# Reading a nanobody interface with a VOC family protein

Target, a VOC family protein from Pseudomonadota: MSKLDLATSGKPVTYVYVTDVDRGLAFYRDTLGLSVVEGSADPYGCFLDLPGGLLRLTKMGDHQPSPHPVLGFEVADIAGTVAGLRGRGVTMDMFEGFGQDADGVATMPDGMKLAFFKDADGNALTLSQPA

Starting binder, a 121-residue nanobody: QVQLQESGGGLVQPGGSLRLSCAASGRSISGDPASWFRQAPGKEREFVATAIWFLGRIFYADSVQGRFTVSRDNAKNTVYLQMNSLKPEDTAVYYCAIHVMTPTRNTATYWGQGTQVTVSS

The predicted pose of the binder on its target:
């Protein structure tokens, strides 16, 4: 069975709503280090490059963030990534009893590691390191 | 804002089974990670299991792996701990915890009041 072109060459686009594009860019471009796609700005937002895809930041003045994660990054060195985020002013989400170290990294029994944080509008983001 | 009530504890012989329930009120908990802990007299609270529903993963302490199972019923807003092949060392007060991932930076873990499980040797 031949594959659809989206499965072979499609470039995923993740859509994230923010209440203010400049504040969104301060987080996604300046804090996270994502590159803005040149020329992509419009009255409602812009695109940024993701590894293997695109992030679209779209202004929505009455946006209510989902309580579950909207964007996650699988990383090779979660401790290093969390240290970098904290050094750039990101507060990691802490849950009493979740087994997180002082930096906010939880290690699951199988060795998988997790961390949680939010953008400026409260959109939930995750990091994972496979076991 | 979230009230948790554990139930289903009791006295059981070694090798027996119990199902604990953690019923939530005040809000839906269907999207939030859920954990079970236990505390035996004179000991520190011990991790039992964590379900991270959005990953499709449930993690267990080594001491209960293969014997305990976490599940849920979203229509009843309830999380369960099925405990099989119970041993005297499983004797403890069992607590559920819900890790509420709010849309603001205020995150909170809500705890139930606990339910006693006693496995007599």
């Amino acid at each position: 069975m031949s594959k659809l072109d989206l499965a072979t060459s499609g470039k995923p686009v993740t859509y994230v709503y923010v209440t203010d594009v400049d504040r969104g860019l301060a987080f996604y471009r300046d804090t996270l280090g994502l590159s803005v796609v040149e020329g992509s700005a419009d009255p409602y937002g812009c695109f940024l490059d993701l590894p293997g895809g695109l992030l679209r930041l779209t202004k929505m003045g009455d946006h209510q963030p989902s309580p579950h994660p909207v964007l996650g990054f699988e990383v090779a060195d979660i401790a290093g990534t969390v240290a970098g985020l904290r050094g750039r002013g990101v507060t990691m989400d802490m849950f009493e009893g979740f087994g997180q170290d002082a930096d906010g990294v939880a290690t699951m029994p199988d060795g998988m590691k997790l961390a949680f944080f939010k953008d400026a509008d409260g959109n939930a983001l995750t990091l994972s390191q496979p076991a | 804002q979230v009230q948790l009530q554990e139930s289903g504890g009791g006295l059981v012989q070694p090798g027996g089974s119990l199902r604990l329930s953690c019923a939530a009120s005040g809000r839906s908990i269907s999207g939030d990670p859920a954990s079970w802990f236990r505390q035996a007299p004179g000991k520190e609270r011990e991790f039992v299991a964590t379900a991270i529903w959005f990953l499709g993963r449930i993690f267990y302490a080594d001491s209960v792996q293969g014997r305990f199972t976490v599940s849920r019923d979203n229509a009843k807003n309830t999380v369960y701990l099925q405990m099989n092949s119970l041993k005297p060392e499983d004797t403890a007060v069992y607590y559920c915890a819900i890790h509420v991932m709010t849309p603001t930076r205020n995150t909170a873990t809500y705890w139930g009041q606990g339910t006693q499980v006693t496995v007599s040797s």

The target's site combines strand residues, including Met108, Met112, Leu114, Phe116 and Lys118, with loops at Pro65–Pro69, Asp93–Phe98 and Pro109–Asp110. The binder meets it mainly through its CDR2 and CDR3 loops and part of its framework. Numbering runs sequentially along each chain and follows no antibody scheme.

All structures and binding outcomes here come from computational prediction, not from measurement. Each variant changes the binder and is compared with the current lead, initially the starting design.

## The patch around Phe98 and Leu114

In CDR2, Leu55 rests on the target's Met112 and Leu114, and Arg57 forms a salt bridge with its Asp110. What does L55G/R57Q do?

Result: Predicted affinity falls sharply, and the binder cannot be placed reliably. Glycine removes a hydrophobic side chain and glutamine removes a charge. Either loss could be responsible.

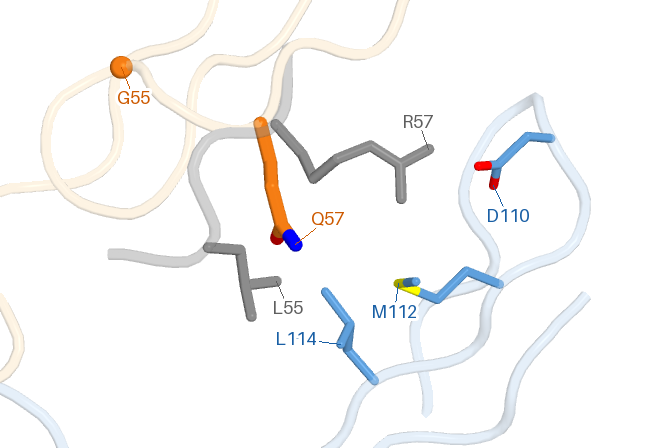
L55G/R57Q beside the target's Asp110, Met112 and Leu114, with old side chains in gray, new ones in orange and target residues in blue. Throughout, dashed lines are the polar contacts of just the one model drawn; some don't hold up in repeat predictions, and the text doesn't count them.

Pro33 in CDR1 grazes the target's Phe98, while Ile52 in CDR2 sits against it. How does P33L/I52N fare?

Result: There is a steep fall in predicted affinity, with no dependable binding geometry. A polar amide may suit the aromatic ring poorly, though replacing proline could also disturb CDR1.

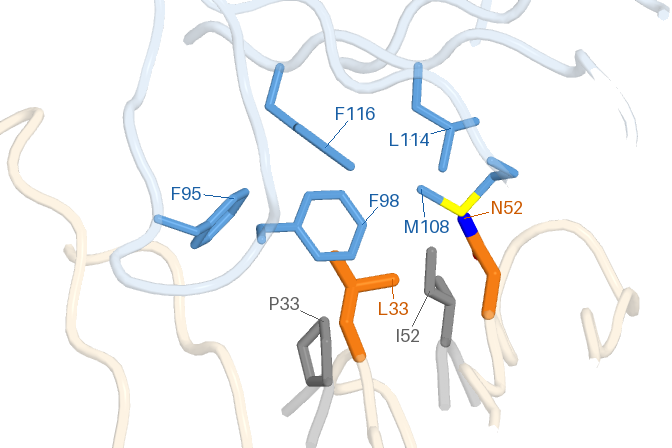
P33L/I52N near the target's Phe95, Phe98 and Leu114.

Ile52 and Leu55 cover the target's Phe98, Met112 and Leu114, and Met101 in CDR3 contacts its Pro69, Phe95 and Phe116. What follows from I52D/L55Y/M101A?

Result: Predicted affinity again falls far, and the complex is too uncertain to read. A charge, a bulky ring and a shortened side chain arrive together on a hydrophobic surface, so none can be singled out. The starting design remains the current lead.

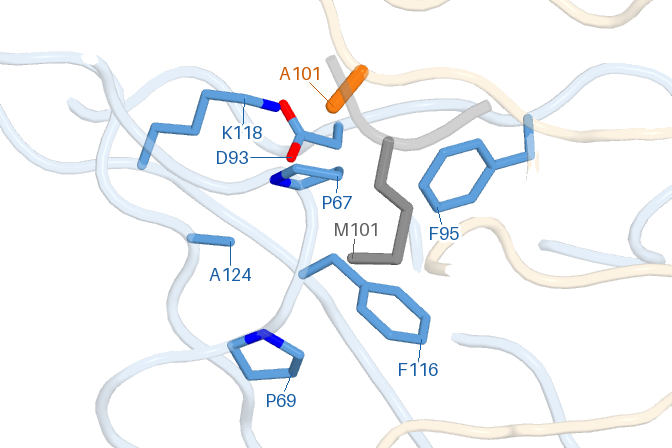
M101A with the target's Pro69, Phe95 and Phe116.

## The loops facing Pro67, Lys118 and the strands

Ala108 in CDR3 has no lasting contact with the target. What is the effect of A108G?

Result: Predicted affinity rises, and this variant becomes the current lead. Gly108 only brushes the target's Phe95, but the loop's other contacts shift. A backbone hydrogen bond to the target's Lys118 passes from binder Thr104 to Met101, while binder Thr102 and Pro103 settle against Pro67 and Lys118 respectively. Glycine's flexibility probably lets CDR3 seat better.

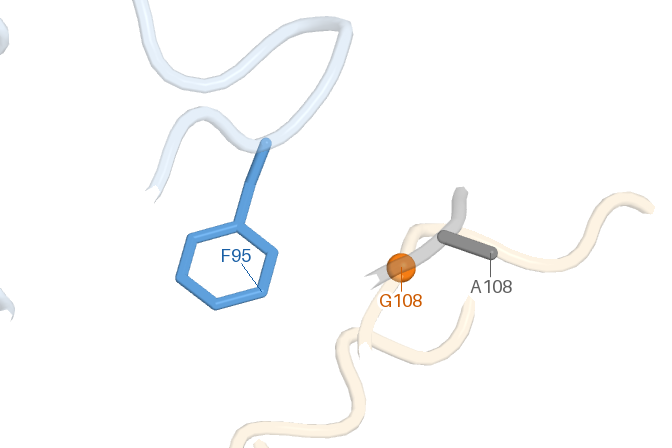
A108G beside the target's Phe95.

Phe54 in CDR2 lies on the target's Pro69, Phe116 and Thr126. In CDR3, Thr102 touches its Pro67, and Pro103 its Lys118 and Gly122. Where does F54M/T102V/P103T leave the binder?

Result: Predicted affinity falls. Met54 keeps the same partners and Val102 spreads across the target's Pro65–Pro67, but Thr103 hardly reaches Lys118, and binder Met101 loses the target's Pro69. Looser CDR3 packing may contribute, although the changes cannot be separated.

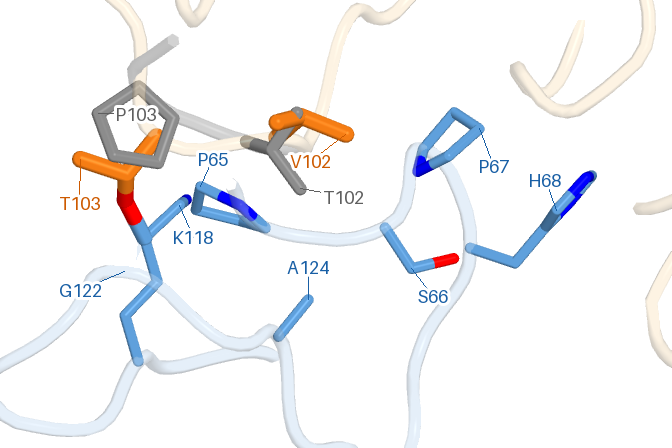
T102V/P103T near the target's Pro65, Ser66, Pro67 and Lys118.

Leu55 now leans on the target's Leu114, its CDR2 neighbor Ile58 makes no stable contact, and Thr102 meets the target's Pro67. What happens with L55M/I58T/T102S?

Result: A rise in predicted affinity makes this the current lead. Met55 reaches the target's Met112 as well as Leu114, and binder Arg57 also gains Met112. Thr58 stays off the interface, while Ser102 lightly touches the target's Pro65–Pro67 and Lys118. The longer, flexible methionine may fit the strands better, but credit belongs to the set.

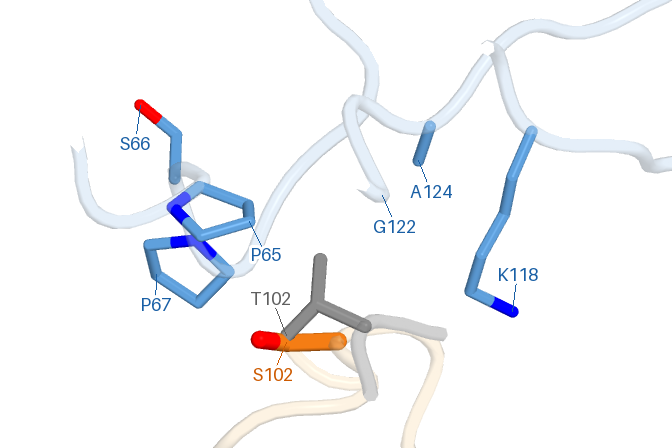
T102S among the target's Pro65, Ser66, Pro67 and Lys118.

## The Asp93–Phe98 loop

Ile52 still lies against the target's Phe98. What does I52N do by itself?

Result: Predicted affinity falls heavily, and no trustworthy pose emerges. Here the change is isolated. Asparagine is close to isoleucine in size, so the position likely needs a nonpolar surface, which also fits the earlier variants with asparagine or aspartate there.

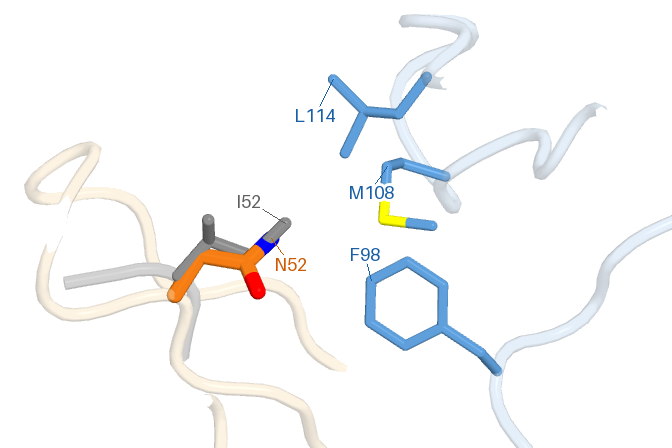
I52N with the target's Phe98, Met108 and Leu114.

Thr109 in CDR3 rests against the target's Glu96 and hydrogen-bonds to its backbone. How does T109K compare?

Result: The variant shows a large fall in predicted affinity. Lys109 keeps both interactions and adds the target's Gly97, yet forms no salt bridge with Glu96. Elsewhere, binder Pro103 loses Lys118, and Ser102 takes over Met101's backbone bond to it. These shifts do not readily explain so large a drop.

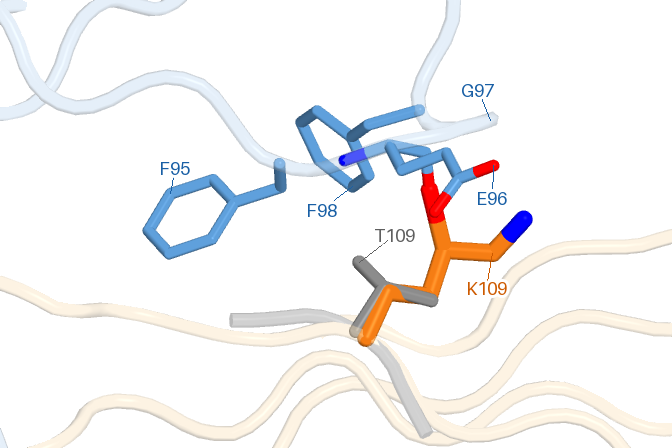
T109K beside the target's Phe95, Glu96, Gly97 and Phe98.

Thr107 in CDR3 contacts the target's Phe95 and hydrogen-bonds to its Lys118. What comes of T107D?

Result: Predicted affinity is about unchanged, so the current lead stays. Asp107 forms a salt bridge with Lys118 but gives up Phe95 and sits near the target's negatively charged Asp93. The gain and the costs plausibly cancel.

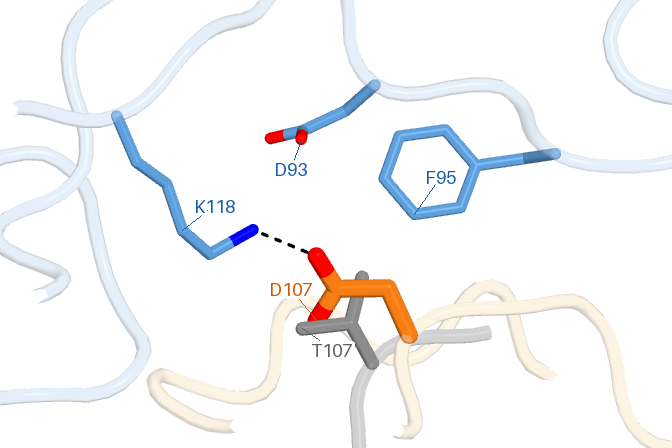
T107D with the target's Asp93, Phe95 and Lys118.

## Around Phe116 and Lys118

Ile52 contacts the target's Phe98, Phe54 its Pro69 and Thr126, and Ser102 skims its Pro65–Pro67 and Lys118. What is the outcome of I52G/F54L/S102L?

Result: Predicted affinity falls steeply, leaving the binder without a well-defined position. Losing the side chain at 52 could be enough, given that position's apparent need for nonpolar packing, but both leucines may contribute.

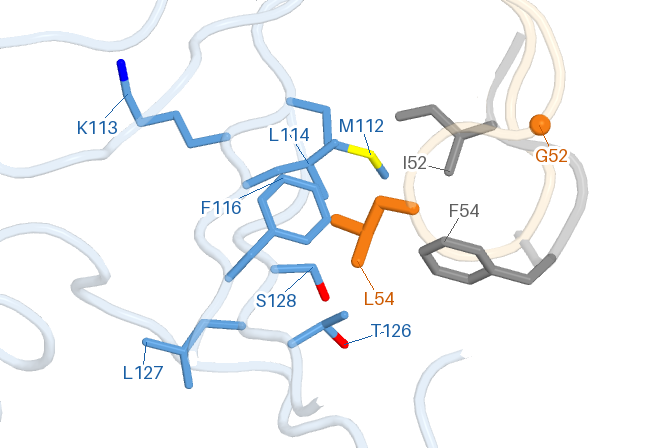
I52G/F54L laid onto the earlier design's pose, near the target's Met112, Leu114, Phe116 and Thr126.

Pro103 sits against the target's Pro65, Lys118 and Gly122. How does the binder respond to P103L?

Result: Predicted affinity holds roughly level, and the change is not kept. Leu103 retains Lys118 and Gly122 but lets go of Pro65. Proline's ring seems dispensable here when another nonpolar side chain takes its place.

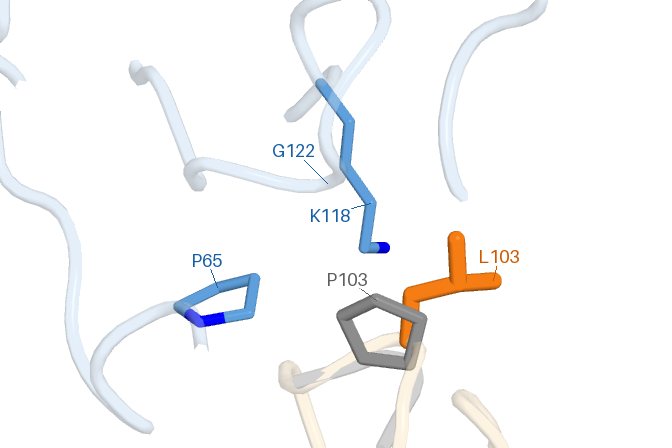
P103L beside the target's Pro65, Lys118 and Gly122.

In CDR1, neither Ser28 nor Ala34 has a regular contact with the target. What does S28T/A34M bring?

Result: Predicted affinity rises, and the pair joins the current lead. Neither new residue makes a steady contact either. However, binder Pro33 now presses on the target's Phe98, Ile52 on Leu114 and Phe54 on Phe116, while a few other contacts fade. The effect is probably indirect, through the positioning of the loops, and could come from either change.

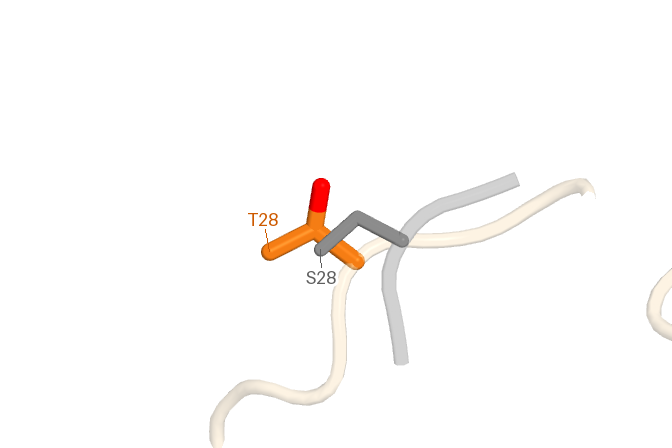
S28T, with no target residue close enough to be drawn.

Thr50 in CDR2 just reaches the target's Phe98, and Phe54 covers its Pro69, Phe116 and Thr126. Met101 contacts Pro69 and Phe116 and makes a backbone bond to Lys118. What about T50I/F54Y/M101W?

Result: Predicted affinity falls a long way. Ile50 engages Phe98, but binder Ile52 loses both Phe98 and Leu114. Tyr54 loses Thr126, and Trp101 lies on the target's Pro67, Phe95, Phe116 and Ala124 without the Lys118 bond. Together, the larger side chains may crowd out existing packing.

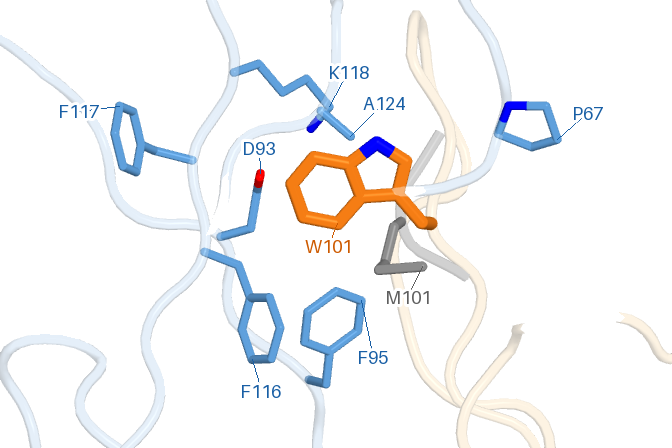
M101W among the target's Pro67, Phe95, Phe116 and Ala124.

Val100 in CDR3 makes only glancing contact with the target's Phe95. What is expected for V100G?

Result: Predicted affinity falls. Gly100 keeps that faint contact, and nearby CDR3 contacts are both gained and lost, offering no clear explanation. Valine may help hold the loop's shape, so the benefit of glycine at 108 need not extend to other positions.

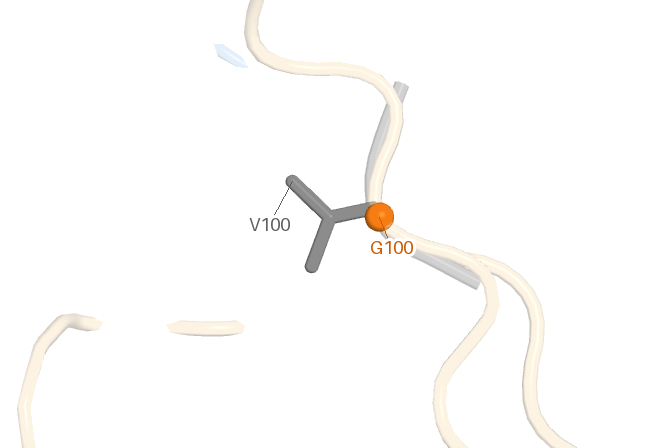
V100G, with no target residue near enough to appear.

## The rims at Asp110 and Pro67

Arg57 forms its salt bridge with the target's Asp110. What does R57I do?

Result: A large fall in predicted affinity follows. Ile57 finds the target's Met108 and Met112, but the salt bridge is gone, and binder Ile52, Phe54 and Met55 lose Leu114, Thr126 and Met112 respectively. The charge pair probably anchors CDR2, consistent with the earlier variant containing R57Q.

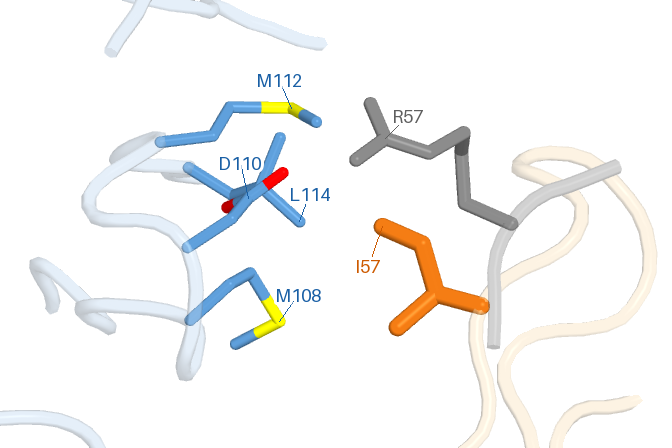
R57I near the target's Met108, Asp110 and Met112.

Phe59 in CDR2 spans the target's Met108, Pro109, Asp110 and Met112. How does F59H turn out?

Result: Predicted affinity falls sharply. His59 keeps Met108 and Pro109 but loses the rest, although binder Arg57 picks up Met112. The smaller, more polar ring likely covers this largely hydrophobic surface less well.

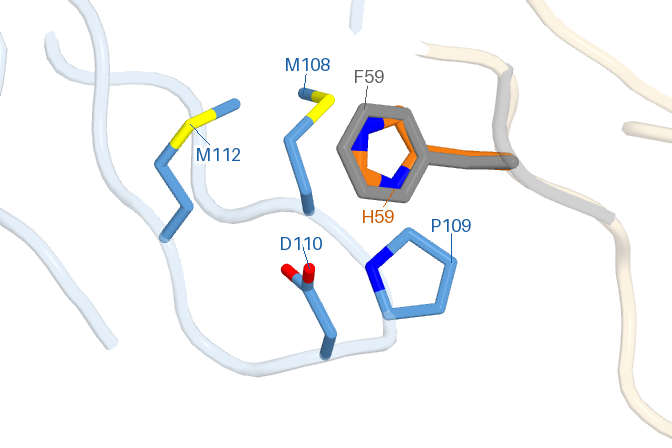
F59H with the target's Met108, Pro109, Asp110 and Met112.

Ser30 in CDR1 brushes the target's Pro67, and Ser102 now hydrogen-bonds to the backbone of its Ser66 and Gly122. What happens with S30V/S102H?

Result: Predicted affinity ends up far lower. Both new residues contact Pro67, and His102 bonds to the backbone of the target's Pro65 in place of serine's partners. A small hydroxyl side chain may fit best between these loops, though position 102 never changes alone.

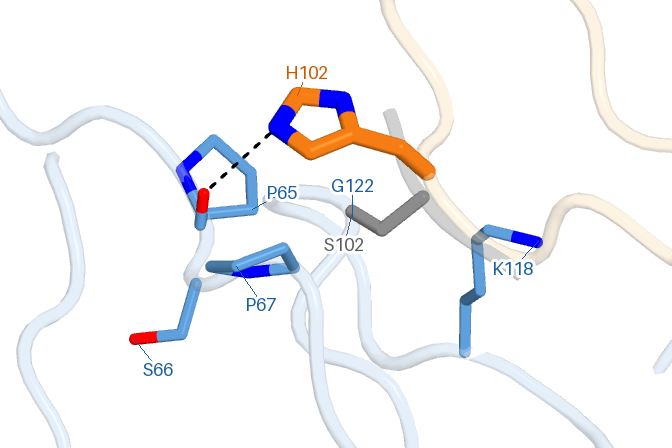
S102H among the target's Pro65, Ser66, Pro67 and Gly122.

## What this target wants from a binder

The best design carries S28T/A34M/L55M/I58T/T102S/A108G. Its predicted affinity is far above that of the starting design, and its interface is modelled with confidence.

Final sequence: QVQLQESGGGLVQPGGSLRLSCAASGRTISGDPMSWFRQAPGKEREFVATAIWFMGRTFYADSVQGRFTVSRDNAKNTVYLQMNSLKPEDTAVYYCAIHVMSPTRNTGTYWGQGTQVTVSS

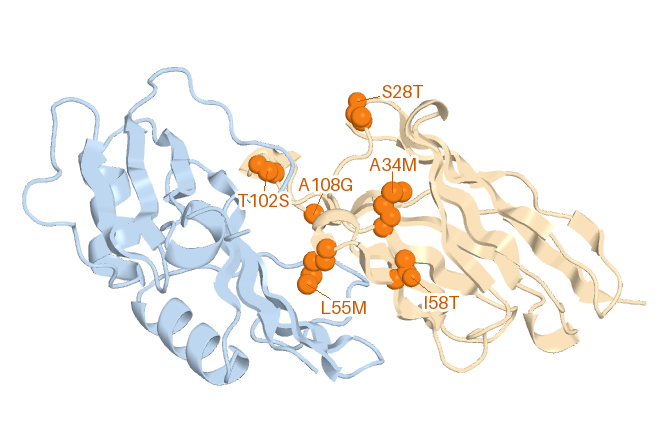
The whole final complex, with the target in pale blue, the binder in pale orange and the side chains that differ from the start as orange spheres.

The predictions favor a hydrophobic CDR2 face held by a salt bridge. Single changes give the firmest support to nonpolar Ile52 against the target's Phe98 and Leu114, positively charged Arg57 opposite its Asp110, and aromatic Phe59 over its Met108–Met112 stretch. Combined changes also point to Phe54 and Met101 on the target's Pro69 and Phe116, and to flexible Met55 on its Met112 and Leu114.

In CDR3, the predictions favor glycine at 108, valine at 100, threonine at 109 beside the target's Glu96 and, less certainly, a small serine at 102. Position 103 tolerates leucine and 107 tolerates aspartate, without gain. In CDR1, Thr28 and Met34 are favored as a pair, apparently for indirect reasons.

The changes to avoid, by these predictions, are polar replacements at 52 or 59, loss of the charge at 57, glycine at 100, lysine at 109, and added bulk at 50, 54 and 101 together.